A glutamate projects from one of the target's helices, with a methionine one turn away and a lysine a turn in the other direction. How should an antibody meet this mix of charged and oily surface? The target is a RelE/ParE family toxin of a type II toxin-antitoxin system, from the Chryseobacterium group.

Target sequence: MFRVIWSHQAESDYLDTLQYWIRHNKSIKYSSKLMAEVEKKEKLIAENPNIGSPSEIDDVKYVLIDKNFSMYYRVNKEVIEILAFWDNRRDPENLNI

Starting antibody Fv: VH: QVQLKQSGAELVRPGASVKLSCKASGYTFTDDPVNWLKKRPGQGLEWIARIDPAQGKKYYNENFKDKATLTAEKSSSNVYMQLSSLTSEDSAVYFCARQTQSVTMLRRHIMDVWGTGTTVTVSS VL: DIVMTQSQKFMSTSGGDRVSITCKTSQNALFRTAWFQQKPGQSPKLLIYSAFRLNTGVSDRFTGSGSGTEFIFTISYAQSEDLADYFCHQPLSDVETFGAGTKLELK

HC and LC mark the antibody's heavy and light chains, each numbered sequentially, and residues without either label belong to the target. Every structure and binding outcome here is computed, and none is measured. Each variant is compared with the template, the best design so far.

## Variant 1

What follows from HC Arg107→Leu and Arg108→Lys in CDR-H3, with LC Leu30→Ile and Phe31→Tyr in CDR-L1?

Result: The set is expected to reduce affinity. HC Leu107 cannot keep the salt bridge to Glu39, and LC Tyr31 loses Leu18 and Ile22. LC Ile30 only grazes Leu15, while HC Lys108 preserves a hydrogen bond to Val4's backbone. Any of the losses could matter.

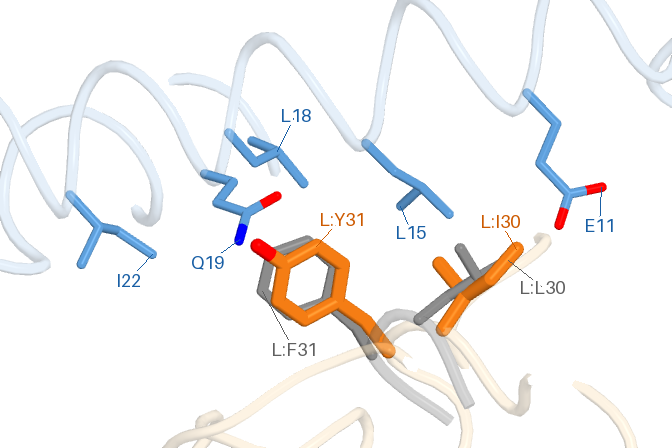
LC Phe31→Tyr and Leu30→Ile near Leu15, Leu18 and Ile22, with old side chains gray, new ones orange and target residues blue. These views use one predicted model apiece and draw its polar contacts as dashes; a bond that most other predictions lack is treated as absent in the text.

## Variant 2

How do HC Val103→Pro and Arg108→Tyr in CDR-H3 fare alongside LC Leu30→Gly?

Result: Predicted affinity falls sharply. The original residues touch Met1, Val4 and Leu15, but the variant has no reliable placement on the target. Proline restricts the backbone and glycine loosens it, so altered loop shapes are one possible cause.

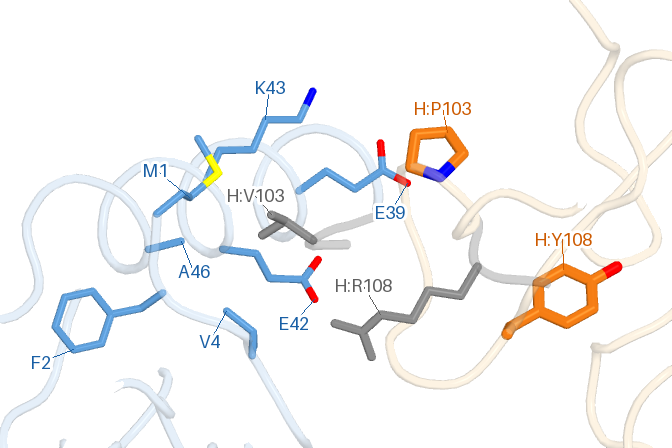
HC Val103→Pro and Arg108→Tyr, overlaid on the template's pose near Met1 and Val4.

## Variant 3

What about HC Ser102→Gly in CDR-H3, LC Leu30→Phe, and LC Phe52→Leu in CDR-L2?

Result: These are expected to enhance affinity, and this variant becomes the template. LC Leu52 keeps the hydrophobic Ile28 and Met35 while releasing Ile22, LC Phe30 still meets Leu15, and HC Gly102 makes no lasting contact. Glu39 trades its salt bridge with HC Arg107 for hydrogen bonds from HC Thr104 and LC Tyr49, and LC Phe31 gains Met35. No single mutation can claim the credit.

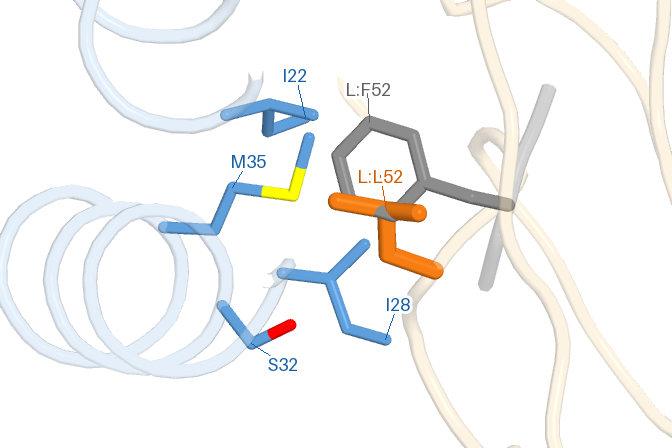
LC Phe52→Leu beside Ile22, Ile28 and Met35.

## Variant 4

Suppose CDR-H3 takes HC Thr104→Ser, Leu106→Ala and Arg108→Leu, and CDR-L2 takes LC Ser50→Asp?

Result: A large drop in affinity is predicted, with no dependable binding geometry. In the template, HC Thr104 engages Glu39, Glu42 and Lys43, and HC Leu106 covers Met35. Trimming both while putting a charge near Met35 may outweigh any relief from removing HC Arg108's like charge beside Arg3.

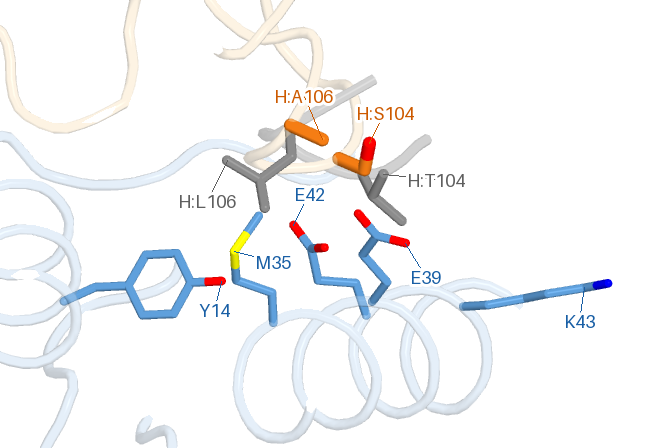
HC Thr104→Ser and Leu106→Ala with Met35, Glu39, Glu42 and Lys43.

## Variant 5

What does LC Phe31→Ile do alone?

Result: It is expected to reduce affinity. Phenylalanine spans Leu18, Gln19, Ile22 and Met35, whereas isoleucine picks up Leu15 but loses Gln19 and Ile22. The LC Arg32 salt bridge to Glu11 and the LC Tyr49 bond to Glu39 also disappear. Hydrophobicity alone seems insufficient here.

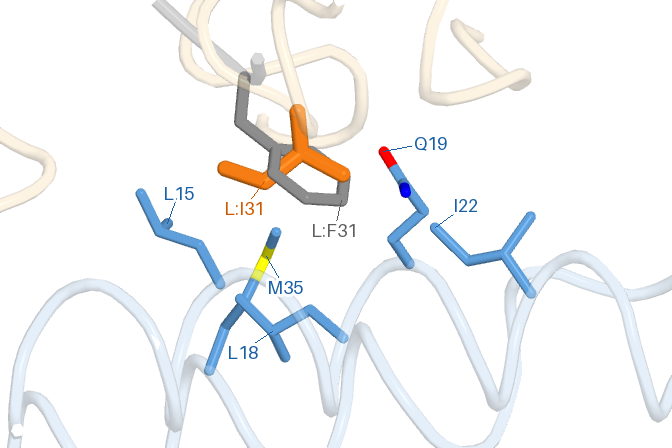
LC Phe31→Ile among Leu15, Leu18, Gln19, Ile22 and Met35.

## Variant 6

And LC Tyr49→Val, in the framework?

Result: Expected affinity is essentially unchanged, and the template stays. Valine cannot replace tyrosine's hydrogen bond to Glu39, and the bond from HC Thr104 goes too. However, HC Arg107 regains its salt bridge and HC Leu106 reaches Leu15, perhaps compensating.

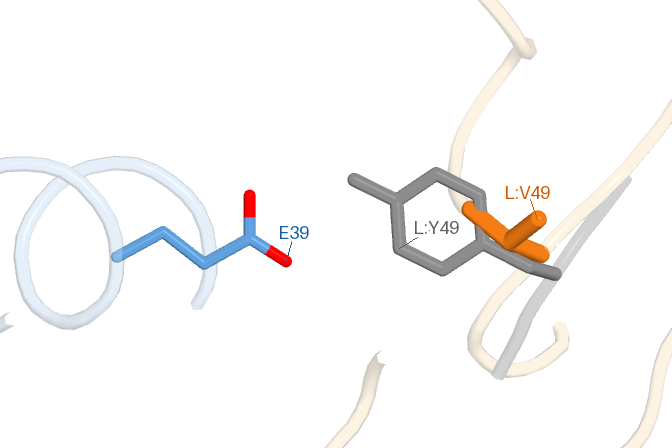
LC Tyr49→Val near Glu39.

## Variant 7

What happens with HC Thr104→Tyr?

Result: The model points to reduced affinity. Tyrosine still lies against Glu39, Glu42 and Lys43, but the hydrogen bond to Glu39 is gone, as is LC Tyr49's packing there. Threonine's compact shape probably suits this charged patch better than a long ring.

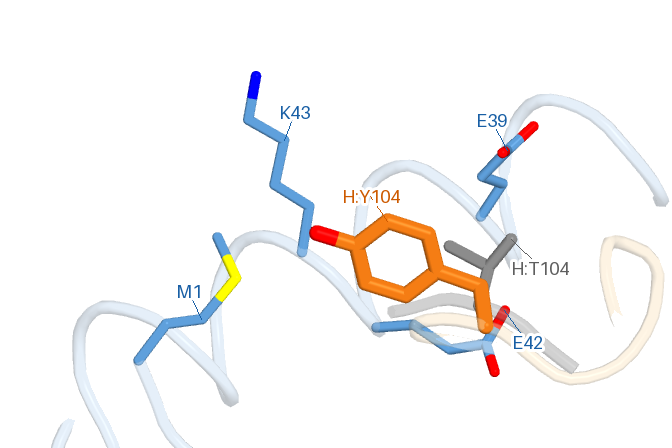
HC Thr104→Tyr against Glu39, Glu42 and Lys43.

## Variant 8

How does LC Phe31→Met compare?

Result: Affinity is expected to decline. Methionine touches Leu15, Gln19 and Ile22 but gives up Leu18 and Met35. It misses the part of the patch that isoleucine holds, suggesting that phenylalanine's broad ring is what joins both sides.

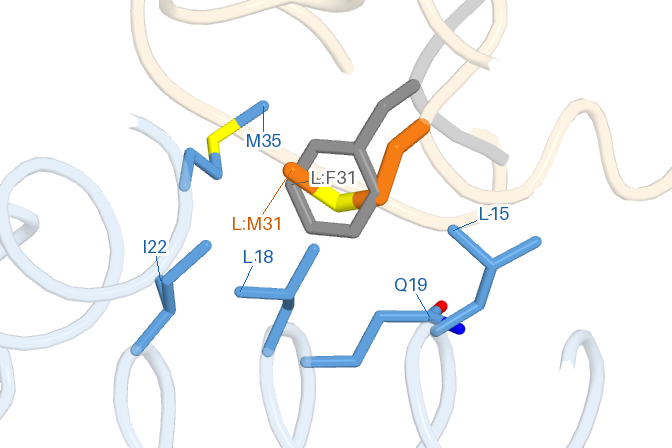
LC Phe31→Met among Leu15, Leu18, Gln19, Ile22 and Met35.

## Variant 9

What comes of HC Val103→Leu, Thr104→Gly and Leu106→Val, with LC Ser50→Gly?

Result: Together they are expected to reduce affinity. HC Leu103 extends beyond Met1 to Val4, Lys43 and Ala46, and little changes at Met35 for HC Val106 or LC Gly50. HC Gly104, though, abandons Glu39 and Lys43 and only brushes Glu42, a loss the added packing may not repay.

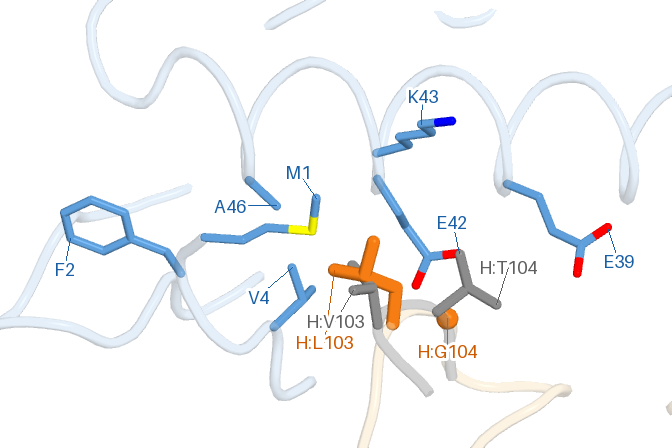
HC Val103→Leu and Thr104→Gly near Met1, Val4, Glu39 and Glu42.

## Variant 10

What is the effect of LC Arg53→Met in CDR-L2?

Result: This mutation is expected to enhance affinity, and it joins the template. Methionine keeps the packing on Met35 and Ala36 while surrendering a salt bridge to Glu39. A neutral chain plausibly suits these nonpolar neighbors better, since arginine pays to shed water and Glu39 has other partners.

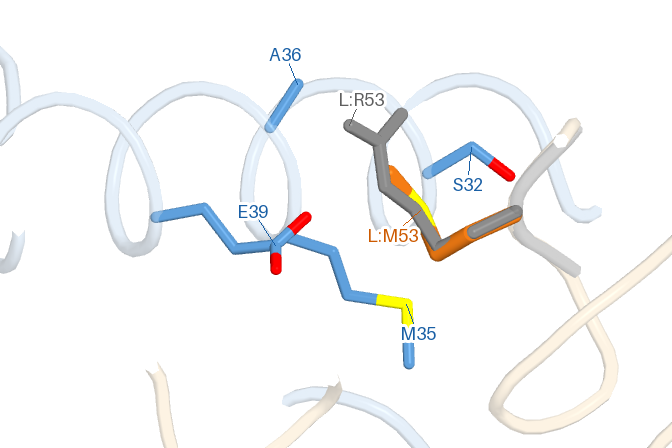
LC Arg53→Met beside Met35, Ala36 and Glu39.

## Variant 11

Now what of HC Leu106→Ile with LC Leu52→Thr and Met53→Ser?

Result: Expected affinity is greatly reduced. LC Thr52 keeps Ile28 but loses Met35, and LC Ser53 leaves the target. HC Ile106 holds Met35 and exchanges Glu39 for Tyr14, while HC Arg107 replaces LC Tyr49 at Glu39. Small polar residues in CDR-L2 probably leave the hydrophobic surface poorly covered.

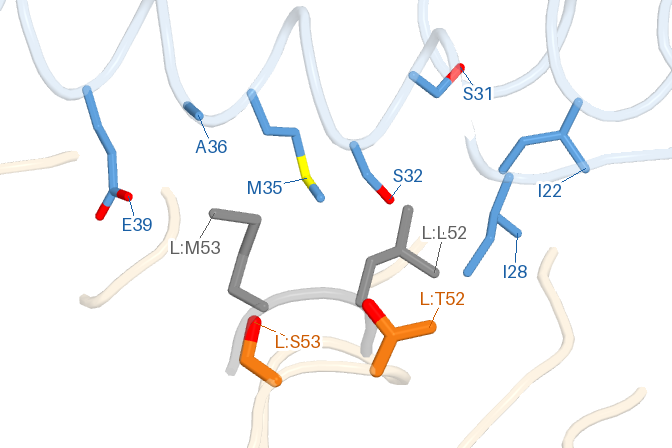
LC Leu52→Thr and Met53→Ser near Ile28, Met35 and Ala36.

## Variant 12

Where do HC Val34→Ile in CDR-H1, HC Thr104→Ser and Met105→Leu in CDR-H3, and LC Phe30→Leu lead?

Result: They lead to lower predicted affinity. HC Ser104 moves its hydrogen bond from Glu39 to Glu42 and loses Lys43, and LC Leu30 only skims Leu15 and Gln19. HC Leu105 preserves methionine's contacts and HC Ile34 stays off the target, so the first two changes are likelier suspects.

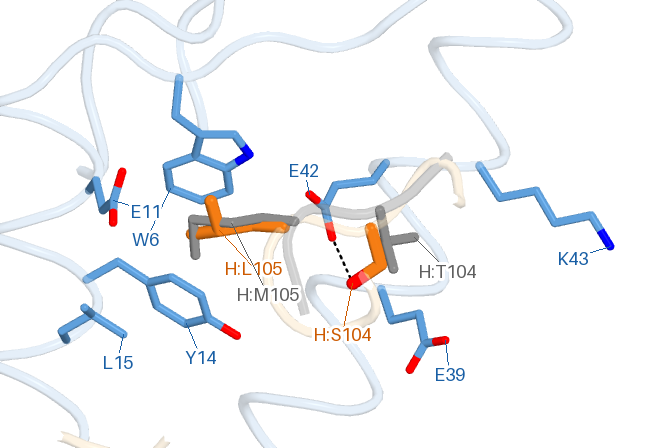
HC Met105→Leu and Thr104→Ser near Trp6, Tyr14, Glu39 and Glu42.

## Variant 13

What if HC Ala54→Glu in CDR-H2 accompanies HC Gln101→Ile, Met105→Leu and His109→Phe in CDR-H3?

Result: The combination is expected to enhance affinity and becomes the template. Like methionine, HC Leu105 rests on Trp6, Glu11 and Tyr14, with a backbone hydrogen bond to Glu42. HC Ile101 just reaches Arg3, the other new residues make no lasting contact, and HC Arg107 approaches the like-charged Lys43. These contacts do not explain the gain.

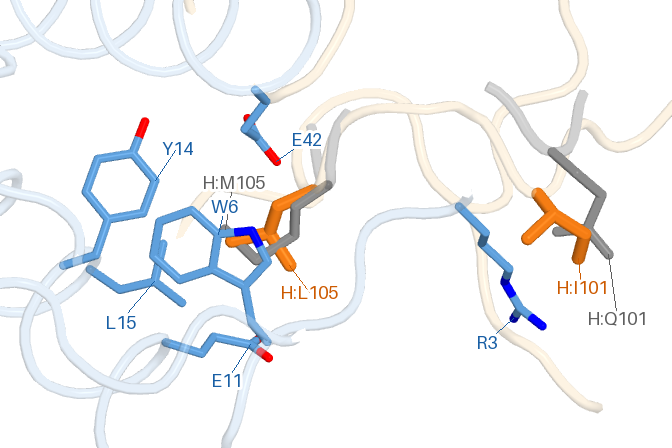
HC Met105→Leu and Gln101→Ile with Arg3, Trp6, Glu11 and Tyr14.

## Variant 14

What do HC Pro33→Tyr in CDR-H1 and LC Leu92→Ser and Glu96→Phe in CDR-L3 bring?

Result: A reduction in affinity is expected. None of these positions holds the target before or after, although HC Arg107 displaces HC Leu106 at Glu39. The cause is unclear and may involve support for the binding loops.

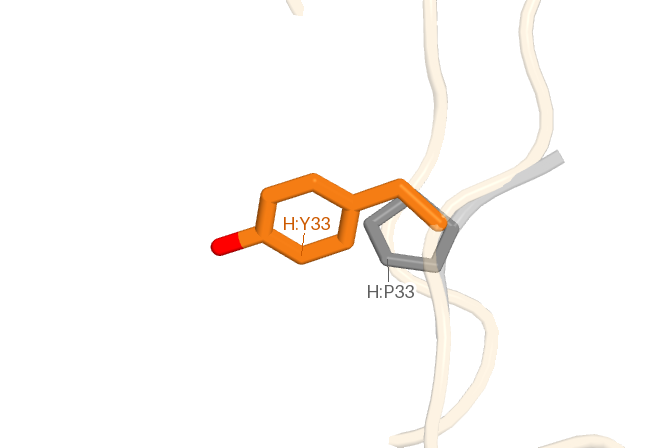
HC Pro33→Tyr, with no target residue close enough to draw.

## Variant 15

How does HC Thr104→Asn work with LC Phe31→Val, Tyr49→Ser and Leu52→Ile?

Result: Affinity is expected to fall steeply. LC Val31 loses Gln19 and Ile22, and LC Ser49 loses Glu39. HC Asn104 bonds to Glu42 and the backbone of Glu39 but leaves Lys43. LC Ile52 adds Ile22, Ser31 and Ser32, apparently too little to compensate.

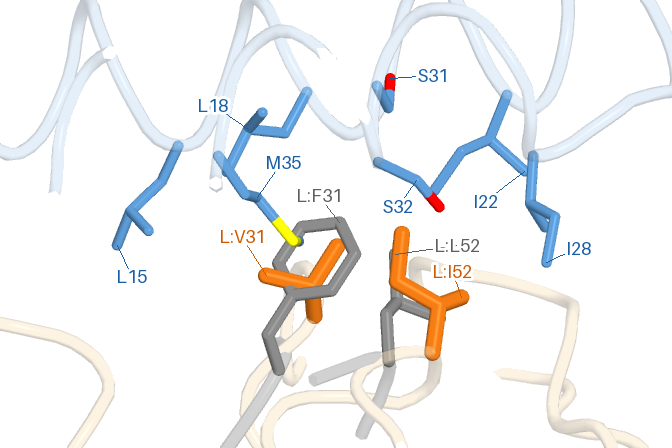
LC Leu52→Ile and Phe31→Val near Leu18, Ile22, Ile28 and Met35.

## Variant 16

What about HC Lys58→Thr in CDR-H2, with HC Thr100→Asn and Thr104→Ser in CDR-H3?

Result: These are expected to reduce affinity substantially. HC Ser104 hydrogen-bonds to Glu39 and Glu42 but stops packing on Glu42 and Lys43, hinting that threonine's methyl group matters. The other two positions have no steady target contact, though indirect effects remain possible.

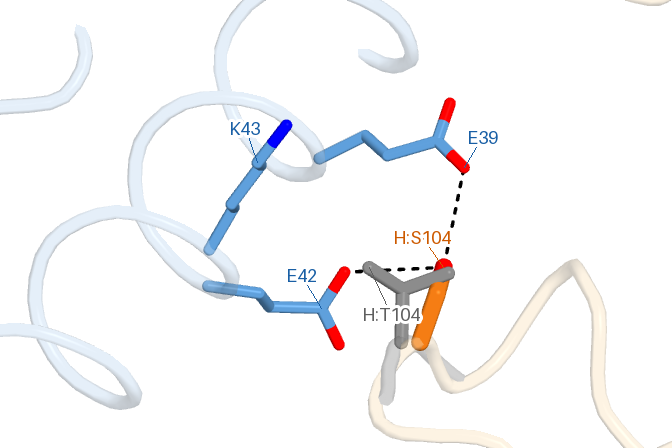
HC Thr104→Ser beside Glu39, Glu42 and Lys43.

## What the target wants

The best design is variant 13, which also carries the mutations of variants 3 and 10. Its predicted affinity is far above that of the start, and its interface is modelled with confidence.

Final sequence: VH: QVQLKQSGAELVRPGASVKLSCKASGYTFTDDPVNWLKKRPGQGLEWIARIDPEQGKKYYNENFKDKATLTAEKSSSNVYMQLSSLTSEDSAVYFCARQTIGVTLLRRFIMDVWGTGTTVTVSS VL: DIVMTQSQKFMSTSGGDRVSITCKTSQNAFFRTAWFQQKPGQSPKLLIYSALMLNTGVSDRFTGSGSGTEFIFTISYAQSEDLADYFCHQPLSDVETFGAGTKLELK

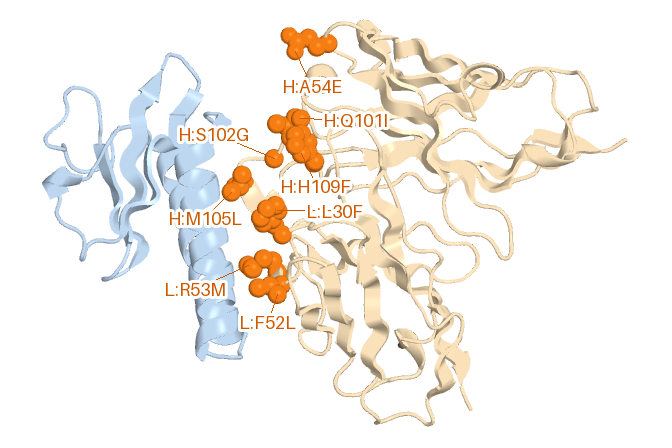
The final complex, with the target pale blue, the binder pale orange and side chains that differ from the start as orange spheres.

The predictions favor hydrophobic cover around Met35. LC Phe31 links it to Leu18, Gln19 and Ile22, LC Leu52 to Ile28, and LC Met53 to Ala36, with HC Leu106 alongside. Single mutations support phenylalanine at LC 31 and methionine over arginine at LC 53.

At Glu39, Glu42 and Lys43, they favor the compact, hydroxyl-bearing HC Thr104, as every variant replacing it has lower predicted affinity. LC Tyr49 also bonds to Glu39 but appears replaceable, and a salt bridge to Glu39 seems optional. Nearby, HC Val103 meets Met1 and Lys43, while HC 105 accommodates leucine or methionine against Trp6 and Tyr14.

The predictions argue against smaller aliphatic residues at LC 31 and a bulky ring at HC 104. Less certainly, because these come in combinations, they disfavor trimming HC 104, placing small polar residues at LC 52 and 53, and assuming that positions away from the target can change freely.